Designing a minibinder for a dinitrogenase iron-molybdenum cofactor biosynthesis domain-containing protein

The Lachnospiraceae target: MSYRIAIGTIDGVEVTEHFGQGKSFQILEIDQQSDEIRLLGSIEVVHSEHCGSGHDENLIQEKIQAFLDWNVIAVIVKQIGPRSERMVTKNGIEVLVFSGKIADGLDKIKKFYKRRIF

The starting binder: SSPAERGERFMLDFLTRVLRKLKGRVPERVMSQGYRLLFKVLQMGGSPAAAVELAREFAKWVSSLEPEERRKVLEAAGEALEELRRQ

This is the structural model for those sequences.
């Protein structure tokens, strides 16, 4: 059994992206039994000068759709607003708010998914 | 391991036992809600403040359930606590 997660990162070492402003997510596939990790690809989401409540909702949904297209079930970001978090979780994607090394955030995700019955 | 790590492990073990006892006995909606609580343990960590907050979230979840679902969850919780006490 394997599962996929998205990590908001620009350097591949730390969780660097806030969900709202983040453009760059790495997609990892993790084997539930062995904890082996494969980098599958990345998402680059363009958002620039468009900052408004209605426009922000479209950008949020664009990120969610990209996650769904990759079959991502969890995302790790440095920060997320309540509206964004609700929209993400409503689509069946768990949100881990985490700062620091990606490896440490992955340790938390592994602990959860070893306990989850699929 | 630190006190916070032990607290986190206890809460993870508790919720894991509860959810395993409920599998196949409650609607998938209830299972999904339970897994969201398990995931929140990762977010909150294992400090005493996190434990209080988890207890509040657990009570809120139980209060939101249909009576039959609530009875099953509370029964599973009691059994899980007893099993953990024996270890």
């Amino acid at each position: 059994m394997s599962y996929r997660i998205a990590i908001g990162t620009i350097d591949g070492v730390e969780v660097t992206e806030h969900f709202g402003q983040g453009k760059s997510f790495q997609i990892l596939e993790i084997d539930q039994q062995s904890d082996e990790i494969r980098l599958l690809g990345s998402i680059e989401v363009v958002h620039s000068e468009h900052c408004g409540s209605g426009h922000d909702e479209n950008l949020i949904q664009e990120k969610i759709q990209a996650f769904l297209d990759w079959n991502v079930i969890a995302v790790i970001v440095k920060q997320i607003g309540p509206r964004s978090e609700r929209m993400v979780t409503k689509n069946g994607i768990e949100v881990l708010v985490f700062s620091g090394k990606i490896a440490d955030g992955l340790d938390k995700i592994k602990k959860f998914y070893k306990r989850r019955i699929f | 391991s630190s006190p916070a790590e032990r607290g986190e492990r206890f809460m993870l073990d508790f919720l894991t036992r509860v959810l395993r006892k409920l599998k196949g006995r409650v609607p998938e909606r209830v299972m999904s809600q339970g897994y969201r609580l398990l995931f929140k343990v990762l977010q909150m960590g294992g400090s005493p403040a996190a434990a209080v907050e988890l207890a509040r979230e657990f009570a809120k979840w139980v209060s939101s359930l249909e009576p039959e679902e609530r009875r099953k969850v509370l029964e599973a919780a009691g059994e899980a606590l007893e099993e953990l006490r024996r270890q």

Every structure here, and every verdict on binding, comes from computation rather than measurement.

1. What does Tyr35Asn, in the binder's second helix, do to the starting design? Predicted affinity is far lower. Tyrosine rests against the target's Phe112 and Arg116 and hydrogen-bonds to the backbone of Ile117, whereas the mutant finds no reliable binding position. Asparagine is probably too small to stand in for the ring. The starting design remains the incumbent, the best so far.

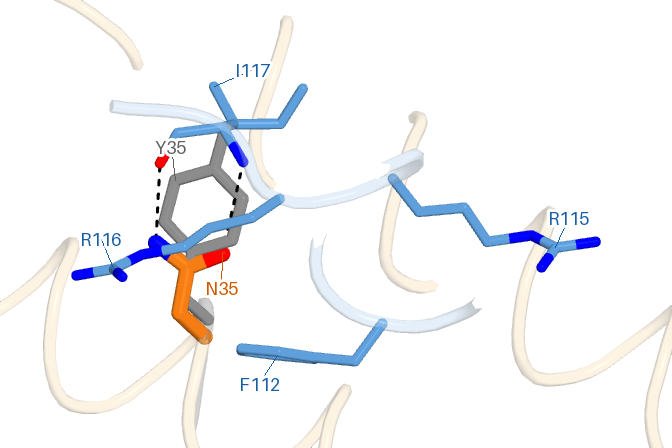
Tyr35Asn is shown near Phe112, Arg116 and Ile117, with the old side chain gray, the new one orange and target residues blue. Only one of the repeated predictions is pictured each time, with dashes for its possible hydrogen bonds; the text goes by what most predictions agree on, which may be fewer bonds.

2. How does Arg9Asn, in the first helix, fare? The modelled interaction gets stronger. Arginine only grazes the target's Arg115, while asparagine hydrogen-bonds to Lys111. The binder's Leu12 also meets Lys111, though it loses a backbone hydrogen bond to Arg115. Removing a positive charge beside these basic residues may be what helps. This mutant becomes the incumbent.

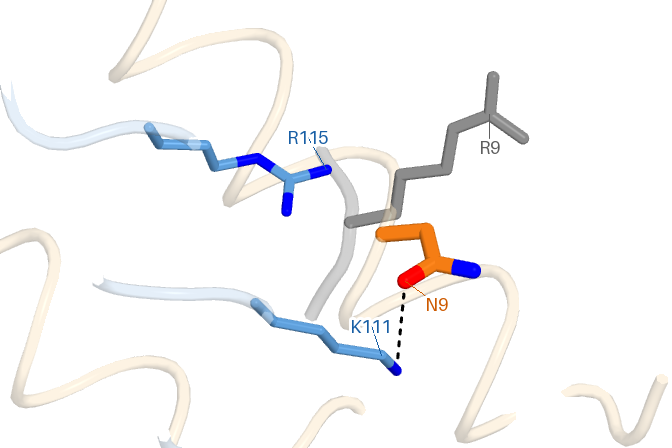
Arg9Asn is shown with the target's Lys111 and Arg115.

3. With Asn9 in place, what comes of Tyr35Asn? Predicted affinity is lower. Asparagine still touches the target's Arg116 but lacks tyrosine's hydrogen bond to Ile117. The binder's Thr16 and Gln43 lose their hydrogen bonds to Arg115 and Val97. New contacts with the target's tail, from Leu19, Lys23 and Met31, apparently do not compensate, so Tyr35 stays.

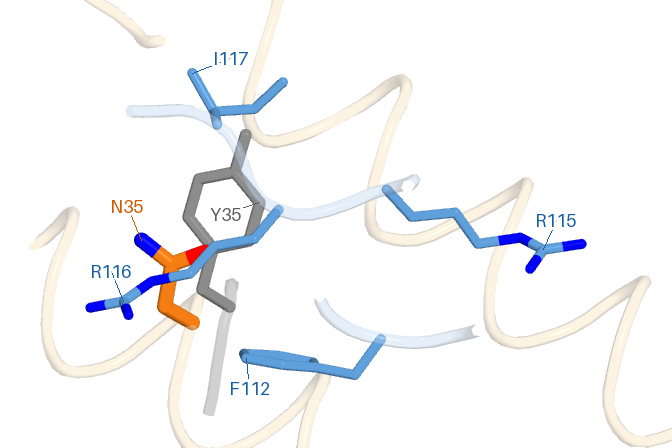
Tyr35Asn is shown beside the target's Phe112, Arg116 and Ile117.

4. What about a negative charge there, with Tyr35Asp? The modelled interaction gets weaker. Aspartate forms a salt bridge with the target's Arg116, but the hydrogen bond to Ile117 goes, as does the one from binder Thr16 to Arg115. An exposed charge pair seems a poor trade for a broad ring, and the replacement is dropped.

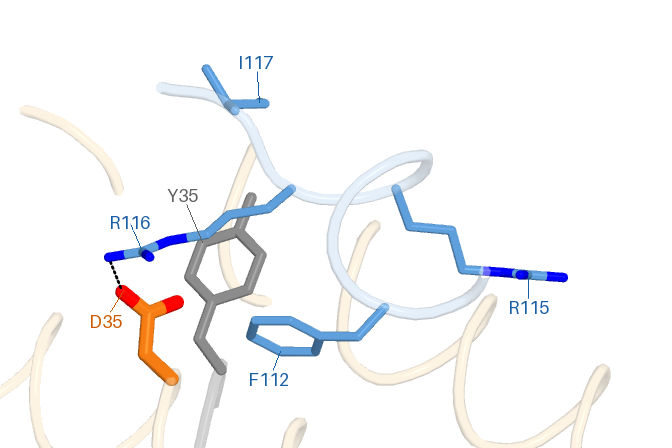
Tyr35Asp is shown with the target's Arg115, Arg116 and Ile117.

5. What happens when Glu5Val in the first helix accompanies Arg36Lys in the second? The incumbent stands, as predicted affinity is far lower. Glu5 barely reaches the target's Lys111, and Arg36 makes a salt bridge with Glu94; the mutant has no dependable docking position. Valine removes a charge and lysine shortens a side chain's reach, but their effects cannot be separated.

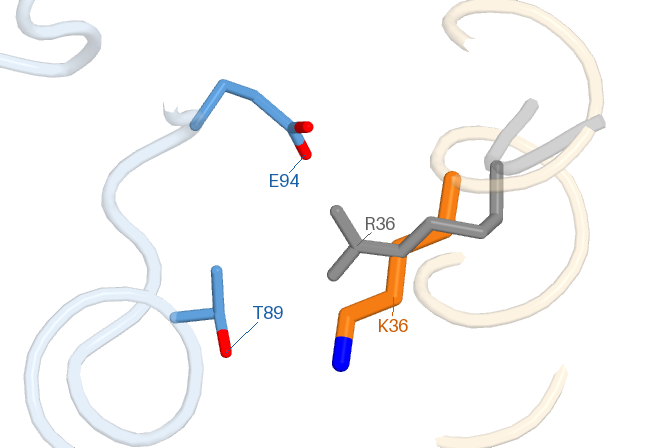
Arg36Lys is shown with the target's Thr89 and Glu94.

6. How does a flexible, nonpolar side chain do, with Tyr35Met? It weakens the modelled interaction. Methionine lies against the target's Phe112 and Ile117, giving up the Arg116 contact and the hydrogen bond to Ile117. Although the binder's Thr16, Leu19 and Lys23 gain contacts with the tail, hydrophobicity alone appears insufficient here. Tyrosine is kept.

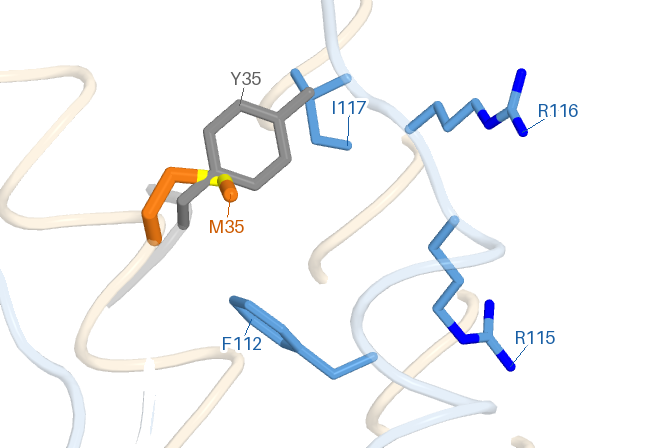
Tyr35Met is shown among the target's Phe112, Arg116 and Ile117.

7. Farther along the second helix, what follows from Leu42Glu? Predicted affinity falls sharply. Leucine nestles against the target's Lys108 and Phe112, and with glutamate no credible complex emerges. Nearby lysines might seem to invite an acid, but their stems are nonpolar, and burying a charge against those and a phenyl ring is probably costly. The mutant is discarded.

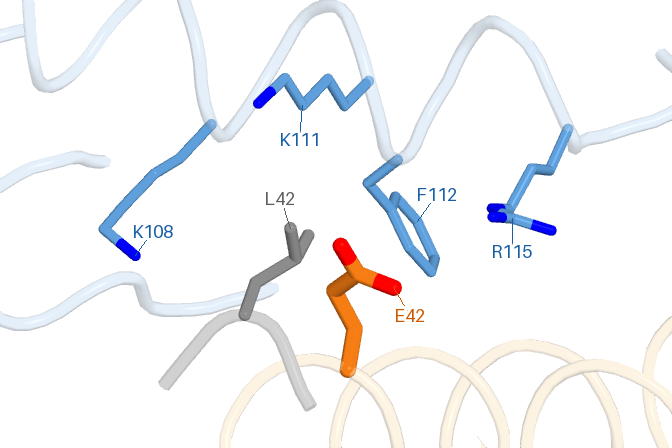
Leu42Glu is shown with the target's Lys108, Lys111 and Phe112.

8. What if Gly7Leu, in the first helix, is paired with Tyr35Asn? Predicted affinity is about the same, so the incumbent stays. The binder shifts: Asn35 touches the target's Phe112 instead of Arg116 and Ile117, and Arg36 forms a salt bridge with Glu85, while Glu8 and Asn9 lose their bonds to the target's lysines. Since Tyr35Asn alone lowered predicted affinity, Leu7 seems to offset it. Neither glycine nor leucine steadily touches the target, so the contacts do not show how.

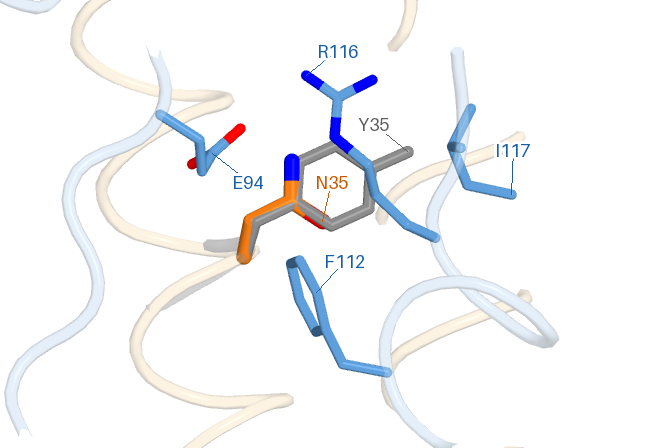
Tyr35Asn is shown near the target's Phe112, Arg116 and Ile117, with the old binder laid onto the new pose.

9. What is the effect of Phe39Arg, in the second helix? The modelled interaction gets much weaker. Phenylalanine fits between the target's strand residues Glu94, Val95 and Leu96 and its helical Ile109 and Phe112. The arginine mutant cannot be placed with confidence, plausibly because this largely nonpolar site suits a ring better than a charge. Phe39 remains.

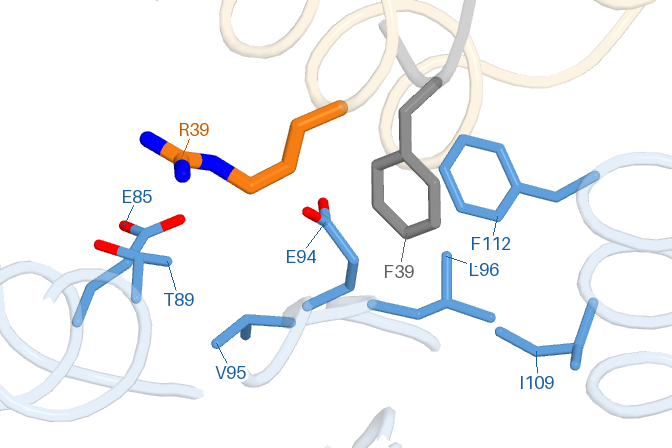
Phe39Arg is shown among the target's Glu94, Val95, Leu96, Ile109 and Phe112.

10. How do Leu12Ile and Tyr35Pro, one in each helix, work together? Predicted affinity is far lower, and both are dropped. Leu12 lies along the target's Lys111 and Arg115, and Tyr35 engages Arg116 and Ile117, but the mutant settles into no convincing arrangement. Proline removes the ring and tends to disrupt helices, making it a likely suspect, though isoleucine's share is unknown.

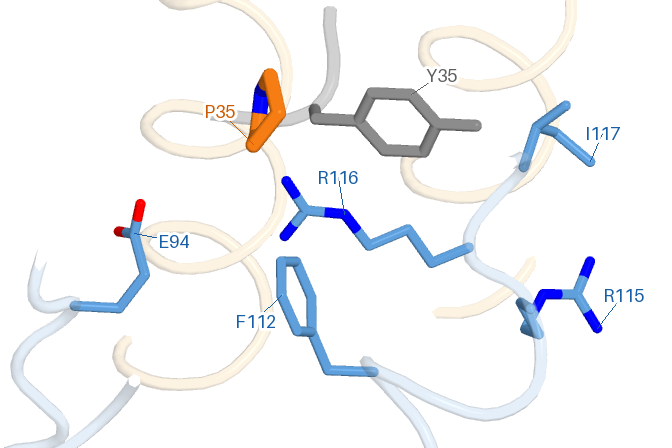
Tyr35Pro is shown with the target's Phe112, Arg116 and Ile117.

11. What does moving a branch point do, as in Leu42Ile? Predicted affinity is higher. Isoleucine keeps leucine's contacts with the target's Lys108 and Phe112, adds Lys111, and gains a backbone hydrogen bond to Lys108. Its shape seems to fit this patch better, even though the binder's Glu8, Asn9 and Gln43 lose polar links to Lys108, Lys111 and Val97. Ile42 joins Asn9 in the incumbent.

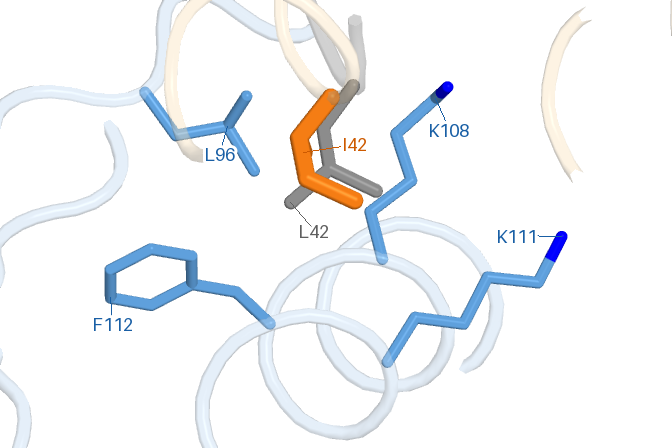
Leu42Ile is shown with the target's Lys108, Lys111 and Phe112.

12. Back in the first helix, how does Asn9His compare? The modelled interaction is essentially unchanged. Asparagine now only brushes the target's Lys111, histidine makes no lasting contact, and binder Gln43 regains its hydrogen bond to Val97. This suggests that losing arginine mattered more than gaining a particular bond. Asn9 is retained.

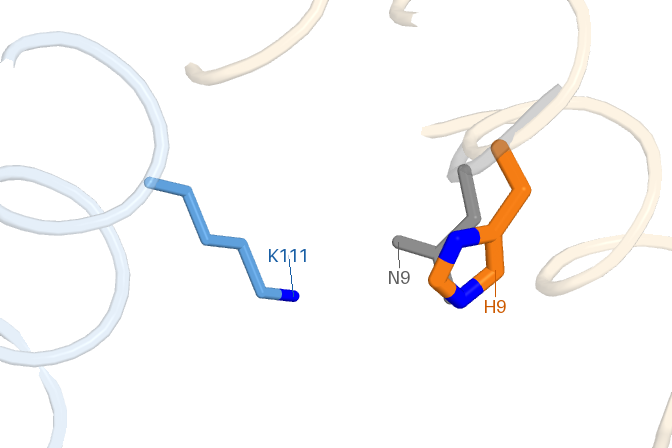
Asn9His is shown with the target's Lys111.

13. What results from Lys23Arg, in the loop after the first helix, together with Ile42Leu? The modelled interaction weakens greatly, leaving the incumbent in place. Arginine touches the target's Ile117 as lysine did, while leucine loses Lys111 but keeps Lys108 and Phe112. The binder's Glu8 even recovers its salt bridge to Lys108. These small changes do not explain so large a drop, and neither replacement can be singled out.

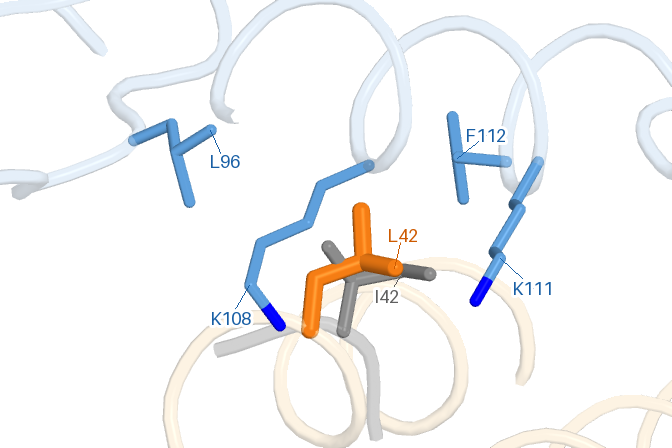
Ile42Leu is shown with the target's Lys108, Lys111 and Phe112.

14. And Lys23Glu combined with Arg36His? Predicted affinity goes up. Glu23 scarcely touches the target's Ile117, where lysine rested. His36 exchanges arginine's salt bridge with Glu94 for a hydrogen bond and sits against both Glu94 and Thr89. The binder's Asn9 and Gln43 regain their hydrogen bonds. Histidine's fit may help, as may less positive charge facing a basic target surface, but the credit belongs to the pair. Both enter the incumbent.

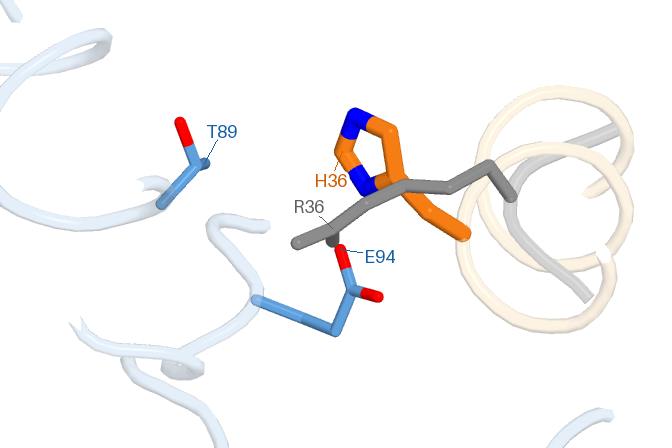
Arg36His is shown with the target's Thr89 and Glu94.

15. What does the charge reversal Arg17Glu, in the first helix, bring? Predicted affinity hardly moves. Neither side chain keeps in contact with the target, which probably explains the indifference. Elsewhere the binder's Glu23 settles onto Ile117 while Tyr35 stops leaning on it. The replacement is not adopted.

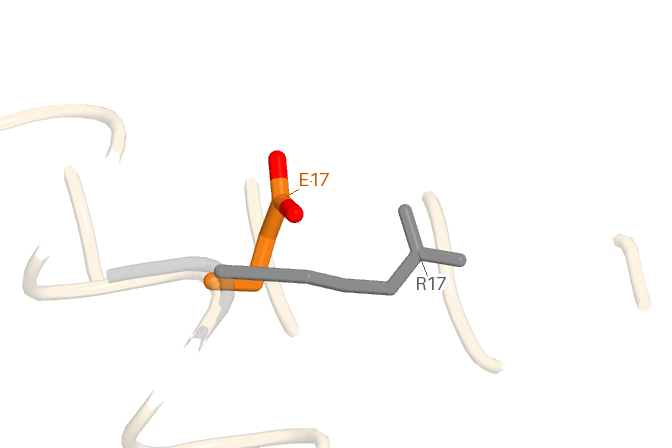
Arg17Glu is shown with no target residue close enough to be drawn.

16. On its own, what does Ile42Leu do? The modelled interaction gets weaker. Leucine keeps Phe112 and makes a backbone hydrogen bond to Lys108, but loses isoleucine's snug contact with the target's Lys108 and Lys111. Side-chain fit thus appears to count for more than that bond, and Ile42 stays.

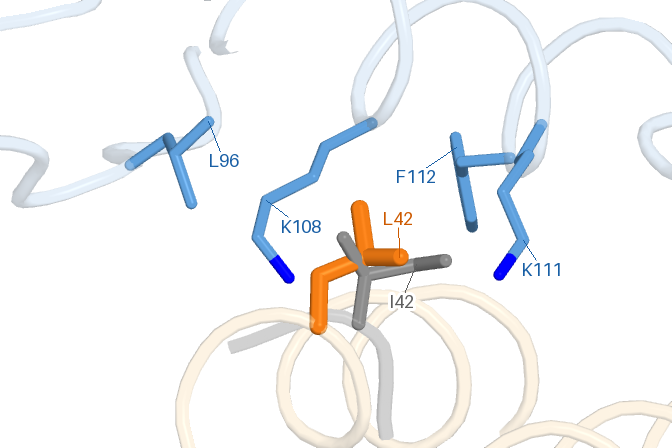
Ile42Leu is shown beside the target's Leu96, Lys108, Lys111 and Phe112.

17. How does the current incumbent respond to Tyr35Asn? Its predicted affinity is far lower. Asparagine keeps the target's Arg116 and even the hydrogen bond to Ile117, yet no longer presses against Phe112 or Ile117. The binder's Thr16 also lets go of Arg115, while Leu19, Glu23 and Met31 close on Ile117. The ring's broad surface therefore seems to matter beyond the hydrogen bond. Tyr35 is kept.

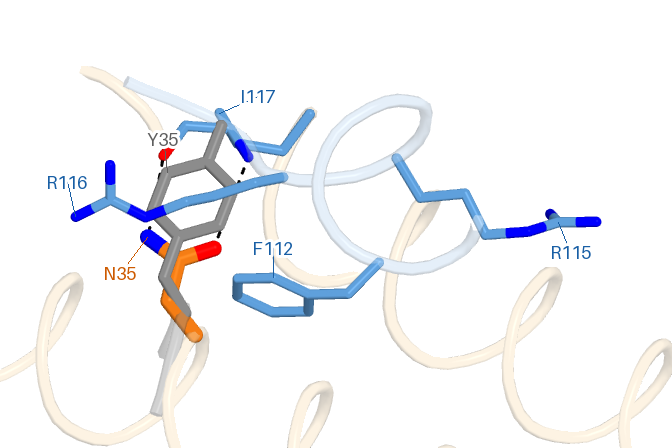
Tyr35Asn is shown with the target's Phe112, Arg115, Arg116 and Ile117.

The best design is mutant 14, which carries Arg9Asn, Lys23Glu, Arg36His and Leu42Ile and has far higher predicted affinity than the start: SSPAERGENFMLDFLTRVLRKLEGRVPERVMSQGYHLLFKVIQMGGSPAAAVELAREFAKWVSSLEPEERRKVLEAAGEALEELRRQ

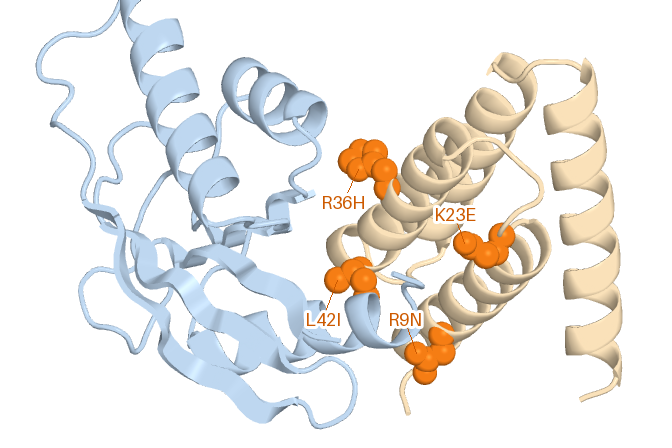
The final complex is shown with the target pale blue, the binder pale orange and side chains that differ from the start as orange spheres.

The predictions favor a nonpolar core on the binder's second helix, gathered around the target's Phe112: tyrosine at 35, phenylalanine at 39 and isoleucine rather than leucine at 42, supported by Leu38. At its edge, His36, favored together with Glu23, meets the target's Thr89 and Glu94, and Gln43 bonds to the Val97 backbone.

On the first helix, they favor a neutral polar residue over arginine at 9. The binder's Glu8, Leu12, Asp13 and Thr16 offer acidic, nonpolar and hydrogen-bonding partners to the target's Lys111 and Arg115, and Arg20 rests on Ile117, though none of these was tested alone. Position 17 accepts either charge. The changes to avoid, by these predictions, are arginine at 39, glutamate at 42 and smaller nonaromatic side chains at 35, even where they offer a salt bridge.